Editing a minibinder against a Weeksellaceae protein

The target was a carboxypeptidase regulatory-like domain-containing protein from Weeksellaceae, or possibly one domain of it: MKRLLLIFVLSLFSINSYAQSLSGKVRDTLIIRKYDRVLFEIKLKKINSEKEYFSTSDMDGNFRFSNIENGDYQFTINNEFYDKNIFLIKINGDTSLNIFVKKFCQYHENKTSVCPKCKSSQKVVPIFYGLTTLDFMKKNKKKYHFADCELSYCMPNWYCKRDRLEF

The starting design was an 83-residue minibinder: MKEKLAEIFEKFLKKLGYDAKVKPVDEEVNGGKYLAFDVEIDGEEARAYLPRPENPEEEDLTYPVYFPDGRVIKFTILKNFRQ

Predicted starting complex, target first:
Amino acid sequence: MKRLLLIFVLSLFSINSYAQSLSGKVRDTLIIRKYDRVLFEIKLKKINSEKEYFSTSDMDGNFRFSNIENGDYQFTINNEFYDKNIFLIKINGDTSLNIFVKKFCQYHENKTSVCPKCKSSQKVVPIFYGLTTLDFMKKNKKKYHFADCELSYCMPNWYCKRDRLEF
Amino acid sequence: MKEKLAEIFEKFLKKLGYDAKVKPVDEEVNGGKYLAFDVEIDGEEARAYLPRPENPEEEDLTYPVYFPDGRVIKFTILKNFRQ
């Protein structure tokens, strides 16, 4: 009786070393709008191990893993509309994370003002976004390509006058 | 500073299980706002651009890695989980 109770109590202490949780929130770096929320697929892969755990965030970006071992993990956040993110994290007890992610944008990959079509920057100007006066536009017509006022998270930065191409 | 940040990123990738090599590149990116690195991950060559940190020991370090096929993978070393 007393020996069995002692073994049971010791077993409870041992279980805590294998029953950790990881929780947190994945947030978009832009202003979050209700109708733009997405589900993130999250993977934990224990370093030097075959152990993997999977979770899907809710619409608010909250995620949770339960019953995981302590250790070092590769933490991966994936969604087809977002940049892929890989982290190395350490879990030693119950852990909480808040992670910021960014939507993928093809125009953010353009690090230069070289037109992808003609391979030259000779006819390339920056794009000016927003409302302005006719006088400002006339004075700066050679400096800028003036775009409409519609803004988004993924807008081109450059305009090639030769190819009539936004990039 | 770049050499140290290259060593840190290489050790990080190796700890994640990659066969990795990272070398700093003497290339000015966006007016010096980014530090450039040549990266080899499991035999695949890529380029990383780290936003220049003000204090590397006090900041999360995010290395976006650009592959020739157009993939971009962001690797982040969290300050709170470094050894």

The site centred on a target strand running from K84 to K90, with D83 and E109 in nearby loops. The binder's fifth strand lay alongside it, using K74 and T76 to form backbone hydrogen bonds, as neighbouring strands do in a sheet. The binder's first helix covered target L88, and its C-terminal loop rested against target F87, I89 and K90.

All structures and binding effects described here were computed, not measured. Each variant was made from the best design so far, called the parent sequence, and compared with it. Edits always refer to the binder.

The first variant carried I73W, in the fifth strand, where isoleucine had packed against target I86. When this edit was put into the binder, predicted affinity rose. Tryptophan kept that contact and also reached target K84, while binder V72 settled against target D83. The larger side chain probably covered more of the target strand, including the hydrocarbon stem of the lysine. I73W was carried forward.

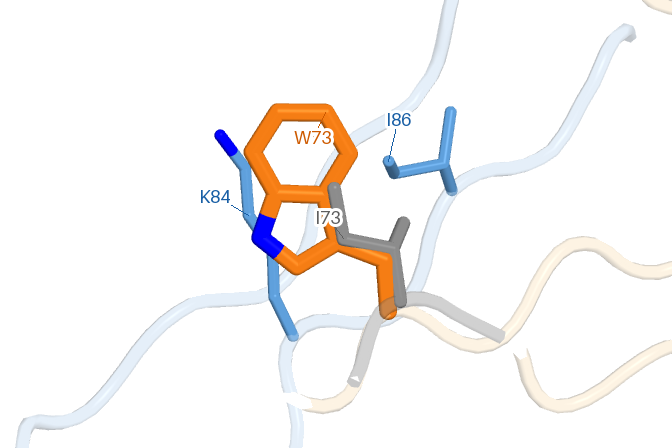
I73W is shown beside target K84 and I86, with the old side chain in gray, the new one in orange and target residues in blue. The close-ups each come from a single predicted structure, whose polar contacts are dashed; the text follows the consensus of the predictions, so the two can differ.

In N30T+T76L, the loop residue N30 had touched target K111 and hydrogen-bonded to its backbone, while T76 had paired with the backbone of target I86 and leaned on F87. With both edits in place, predicted binding was far weaker than for the parent sequence. The binder could not be placed on the target with confidence, so there were no new contacts to interpret. Losing a strand-favoring threonine may have disturbed the pairing, but either edit could have been responsible. Neither was kept.

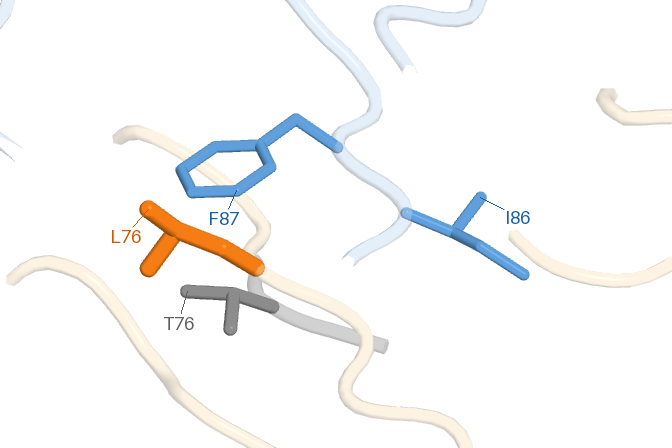
T76L is shown with target I86 and F87.

P64E+W73T changed a fourth-strand proline that had no consistent target contact, along with the tryptophan lying on target K84 and I86. Against the parent sequence, this variant ranked higher for predicted binding. E64 formed a salt bridge with target K111, and T73 still touched both K84 and I86, although binder F81 lost a contact with target L97. The charge pair may have helped, as may removing a proline from a strand, but the edits were not tested separately. Both entered the parent sequence.

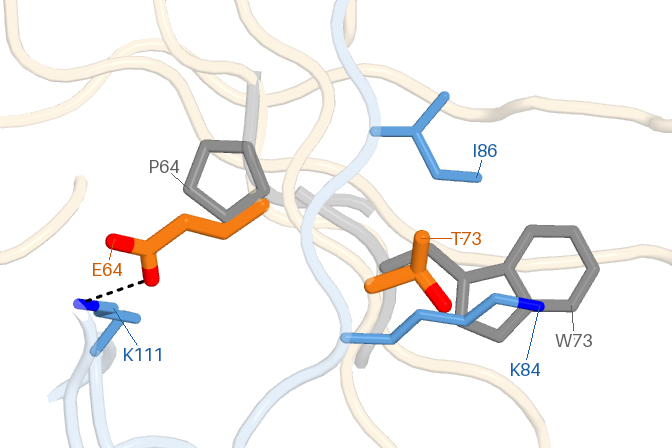
P64E+W73T is shown with target K84, I86 and K111.

E27K+F81M altered two loops, where E27 had grazed target T112 and F81 had rested on target I89 and K90. According to the prediction, the variant bound about as well as the parent sequence, which was retained. K27 found no stable partner, and M81 kept only the I89 contact. This suggested that another hydrophobic side chain could stand in for the ring.

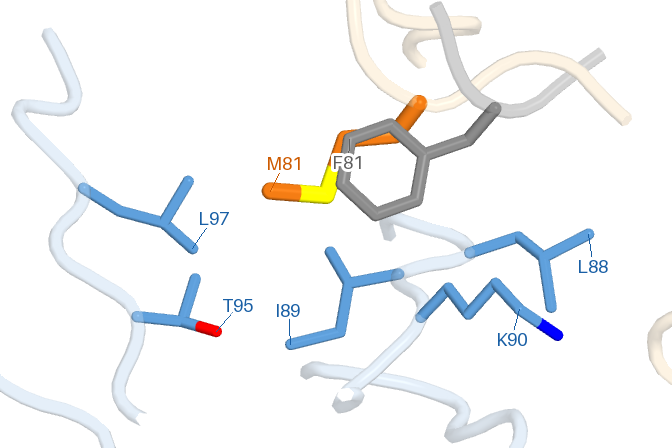
F81M is shown among target L88, I89, K90, T95 and L97.

V72K replaced a fifth-strand valine that had packed against target D83 and F104 and made a backbone hydrogen bond with K84. The modelled complex seemed about as tightly bound as before. Lysine preserved the packing and added salt bridges to target D83 and E109, but it sat near the positive charge of target K111, and the backbone bond was no longer seen. The gains and costs may have cancelled, and valine stayed.

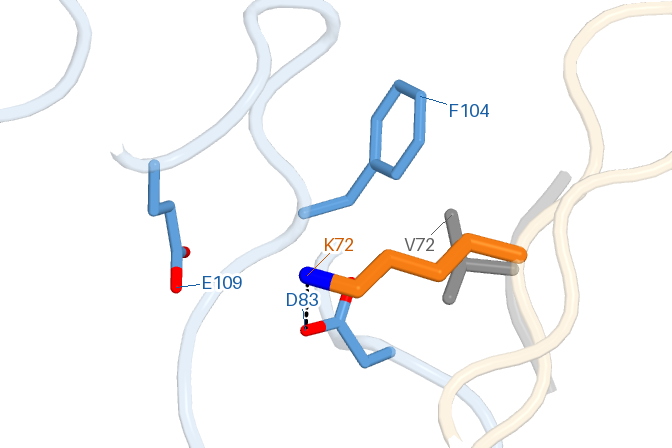
V72K is shown with target D83, F104 and E109.

In N30D+R71K, the loop asparagine had by now only brushed target K111, and the fifth-strand arginine had made no regular contact. When these edits were introduced, predicted affinity held. D30 still only skimmed K111, and K71 remained unengaged. An opposite charge apparently offered little without a close pairing. Neither edit was taken up.

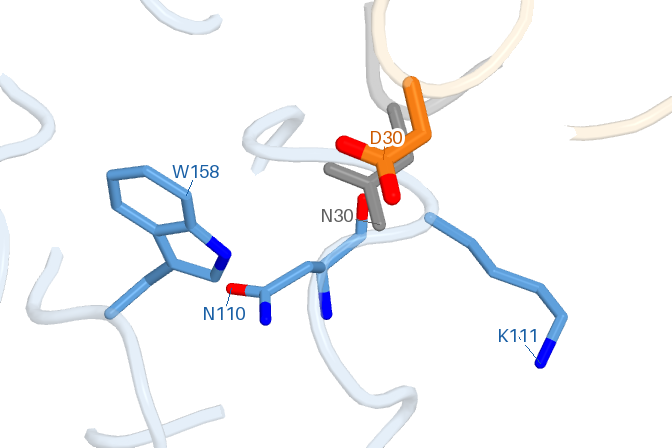
N30D is shown near target N110, K111 and W158.

K74Q+L78D changed a fifth-strand lysine that had formed a salt bridge with target D83, and a loop leucine that had lain on target F87. With the pair in place, computed binding was about the same as for the parent sequence. Binder Q74 hydrogen-bonded to target D83 and kept the backbone bonds to K84 and I86, while binder E64 gained a salt bridge to target K102. D78 left target F87 and made only glancing contact with L88. Better polar contacts may have offset lost hydrophobic packing. The parent sequence was unchanged.

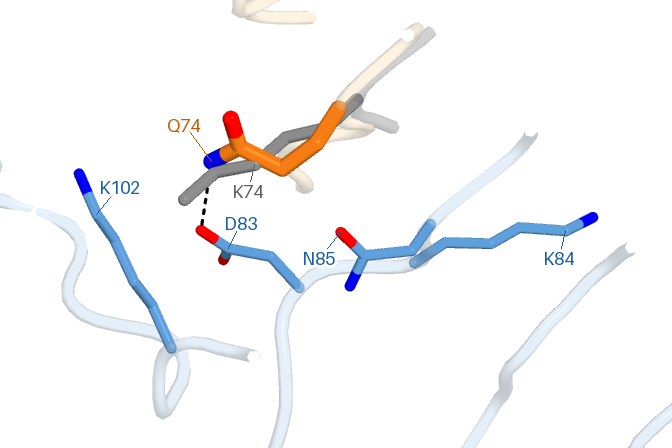
K74Q is shown with target D83, K84, N85 and K102.

V29M+F75I replaced a loop valine touching target K111 and a fifth-strand phenylalanine touching target I86. The variant ranked about level with the parent sequence for predicted binding and was not adopted. M29 had no lasting contact, whereas I75 still met I86. Binder I77 and F81 gained packing on target L88 and I47, respectively, while binder V72 and K74 lost packing on target F104 and D83. Contact seemed to have been redistributed with little net effect.

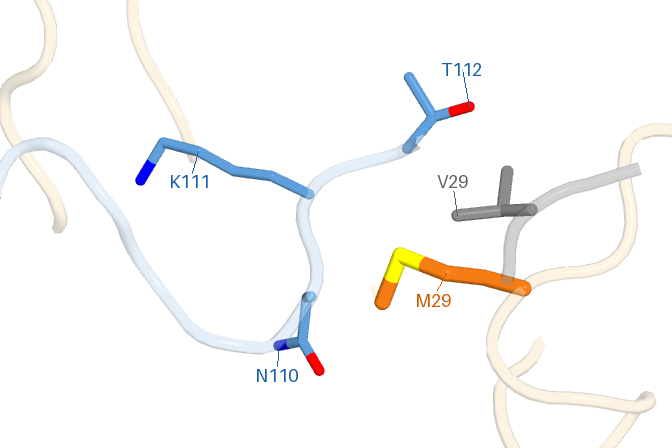
V29M is shown beside target N110, K111 and T112.

V72H+Q83D changed the valine that met target D83, K84 and F104, together with the binder's terminal glutamine, which had lightly touched target K90. According to the prediction, this variant bound worse than the parent sequence. H72 retained only the F104 contact, and the new aspartate had no steady partner. Binder K15 also lost its salt bridge to target D72, and binder Y66 its packing on target H108. Unlike lysine at position 72, histidine gave up target D83, which may have mattered, though the terminal edit could have contributed. Both were dropped.

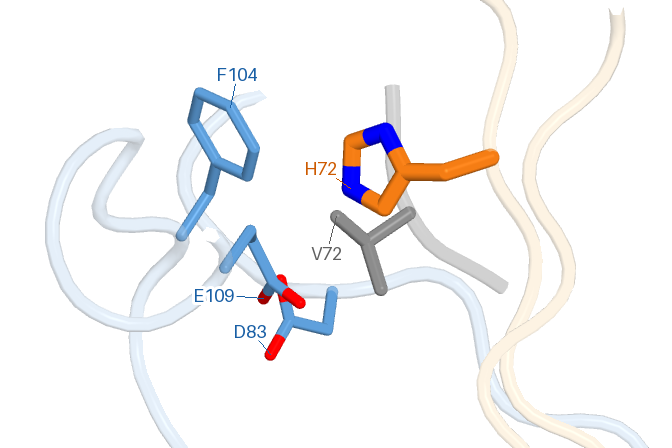
V72H is shown with target D83, F104 and E109.

F12Y added a hydroxyl to a first-helix ring that had packed against target L88. With this edit, the modelled complex seemed just as tightly bound. Tyrosine covered the same leucine, suggesting that the ring did the work and the hydroxyl added little. Phenylalanine was retained.

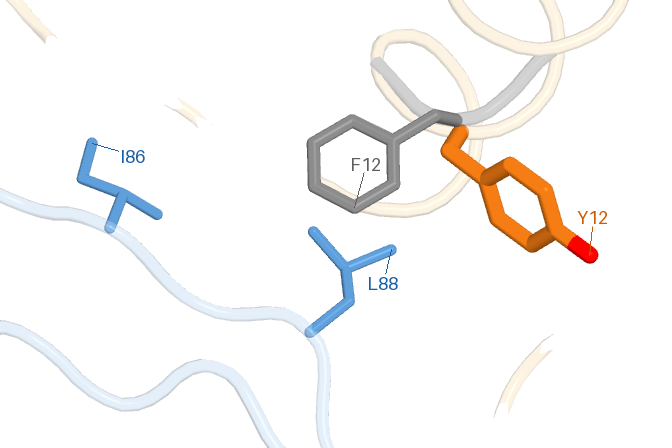
F12Y is shown with target I86 and L88.

In K15I+E64S, the first-helix lysine had paired with target D72 and touched L88, and the glutamate had paired with target K111. When both edits were made, predicted affinity stayed about level. I15 packed against target I47 and L88, S64 made no consistent contact, and binder V29, Y34 and Y49 all came away from K111. New hydrophobic packing may have compensated for the losses, or the salt bridges may have been worth little. The variant was not carried forward.

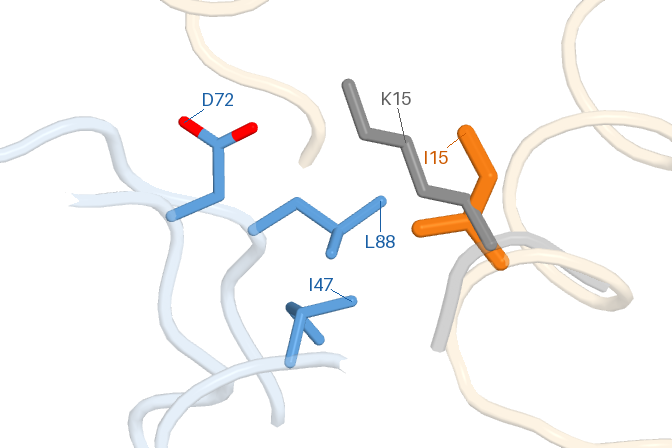
K15I is shown with target I47, D72 and L88.

K74N shortened and neutralized the fifth-strand side chain that had packed against target D83 and formed a salt bridge with it. With K74N in place, predicted binding was stronger than for the parent sequence. Asparagine hydrogen-bonded to D83 and preserved the backbone pairing with target K84 and I86. Binder E64 also reached target K102, as it had in the variant containing K74Q, and binder F81 regained target L97. A neutral amide plausibly satisfied the aspartate without bringing another positive charge near K102. K74N joined the parent sequence.

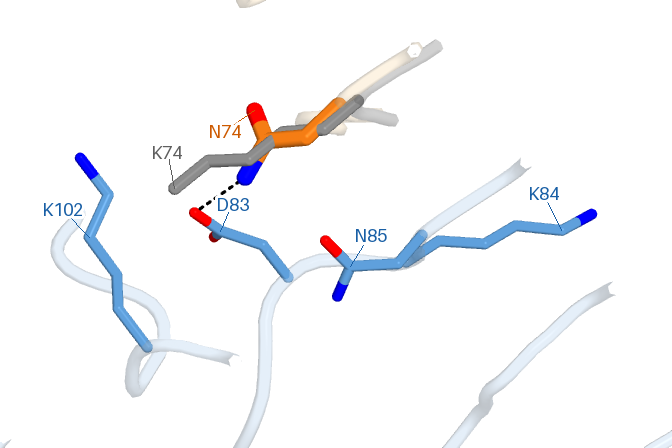
K74N is shown with target D83, K84, N85 and K102.

E64W+N74R replaced the glutamate that had bridged target K102 and K111, close to the like-charged E109, and the asparagine bonded to target D83. The variant ranked far below the parent sequence for predicted binding and was set aside. W64 lay against target H108 with the salt bridges gone, and R74 kept only the backbone bonds. Binder V29 and Y49 lost target K111, and binder V72 lost target D83. New packing by binder Y66 and F81 apparently could not make up for the disrupted polar network, although the cost could not be assigned to either edit alone.

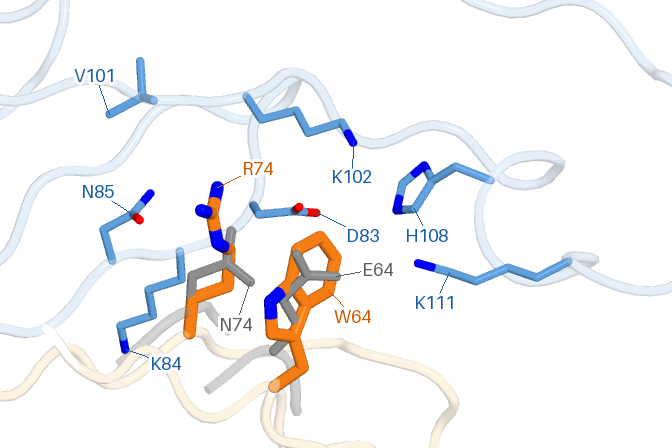
E64W+N74R is shown with target D83, K84, K102, H108 and K111 and their neighbours.

Y49F removed the hydroxyl from a third-strand tyrosine lying against target K111. In the prediction, the variant bound much as the parent sequence did. Phenylalanine made the same contact, so the ring was probably sufficient here. Tyrosine remained in the parent sequence.

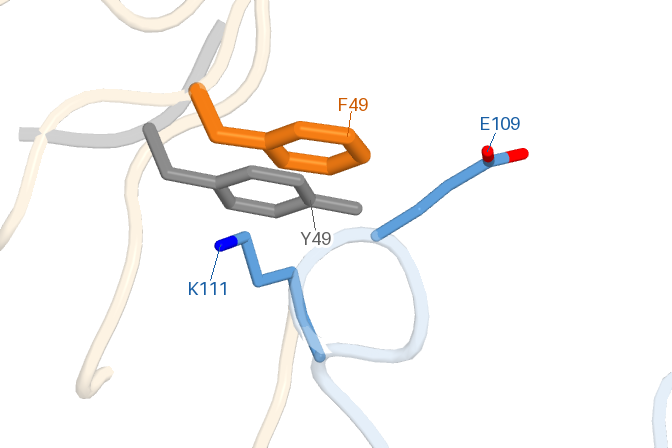
Y49F is shown with target E109 and K111.

F81I changed the loop phenylalanine that now rested on target I89 and L97. The modelled complex seemed neither tighter nor looser. Isoleucine touched target L88 and I89, and binder Y66 gained contact with target E109. As with methionine earlier, this patch appeared to accept different hydrophobic shapes. The edit was not kept.

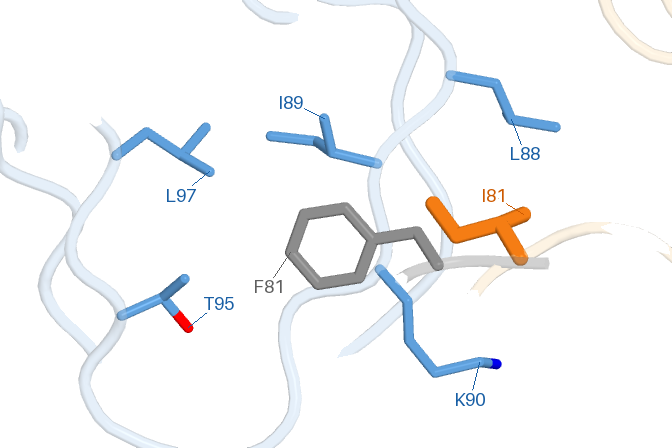
F81I is shown among target L88, I89, K90, T95 and L97.

Q83V replaced the binder's last residue, which had only just reached target K90. When valine was put there, predicted affinity was essentially unchanged. It packed against target L88, but a contact from a presumably mobile chain end may have been worth little. Glutamine stayed.

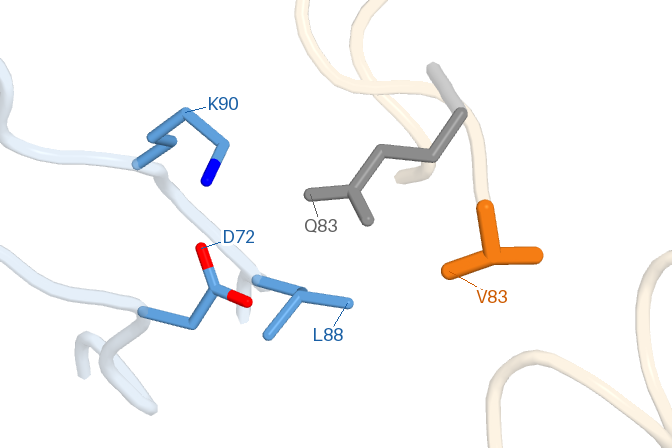
Q83V is shown with target D72, L88 and K90.

N74S shortened the fifth-strand side chain that had hydrogen-bonded to target D83. With serine in place, predicted binding was weaker than for the parent sequence. The backbone pairing survived, but the bond to D83 disappeared, and binder E64 now sat close to that negative charge. Binder Y18 lost its hydrogen bond to target Q74, and binder F81 shifted from target L97 to D72 and L88. Serine was probably too short to do the amide's job, and asparagine was retained.

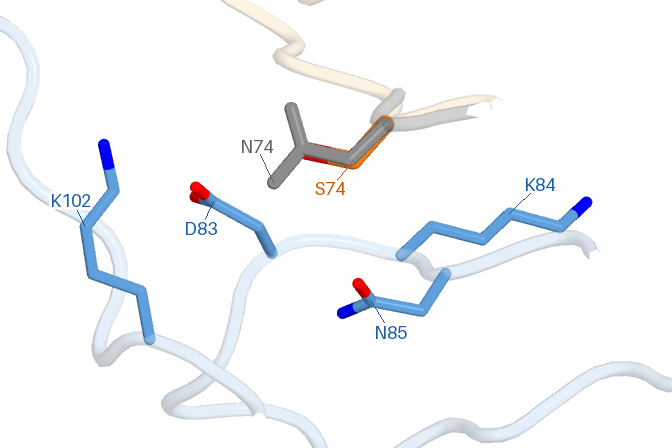
N74S is shown with target D83, K84, N85 and K102.

The best design overall carried P64E+I73T+K74N and ranked far above the start for predicted binding, with a confidently modelled interface: MKEKLAEIFEKFLKKLGYDAKVKPVDEEVNGGKYLAFDVEIDGEEARAYLPRPENPEEEDLTYEVYFPDGRVTNFTILKNFRQ

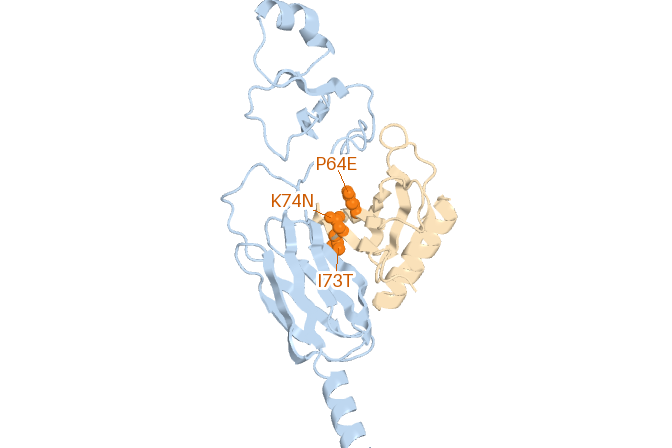
The final complex is shown with the target in pale blue, the binder in pale orange and side chains that differ from the start as orange spheres.

Taken together, the predictions favored a binder whose positions 72 to 76 paired with the target backbone at K84 and I86. The clearest side-chain preference was at binder position 74, where asparagine, a neutral amide able to reach target D83, outranked lysine and serine. Position 72 accepted valine or lysine, both of which touched target D83 and F104. At position 73, tryptophan and threonine each spanned target K84 and I86. Glutamate at 64 suited target K102 and K111, with binder V29, Y34, Y49 and Y66 gathered around the latter, although its own contribution was never isolated.

The favored design also covered target I86, F87, L88 and I89 with hydrophobic side chains from binder positions 12, 16, 75, 78 and 81, and the similar replacements tried among these changed little. The predictions argued against serine at 74 and against the combinations V72H+Q83D, E64W+N74R and N30T+T76L, the last two most strongly. They favored preserving the strand pairing and the polar contacts around target D83 over adding bulk or charge at the margins.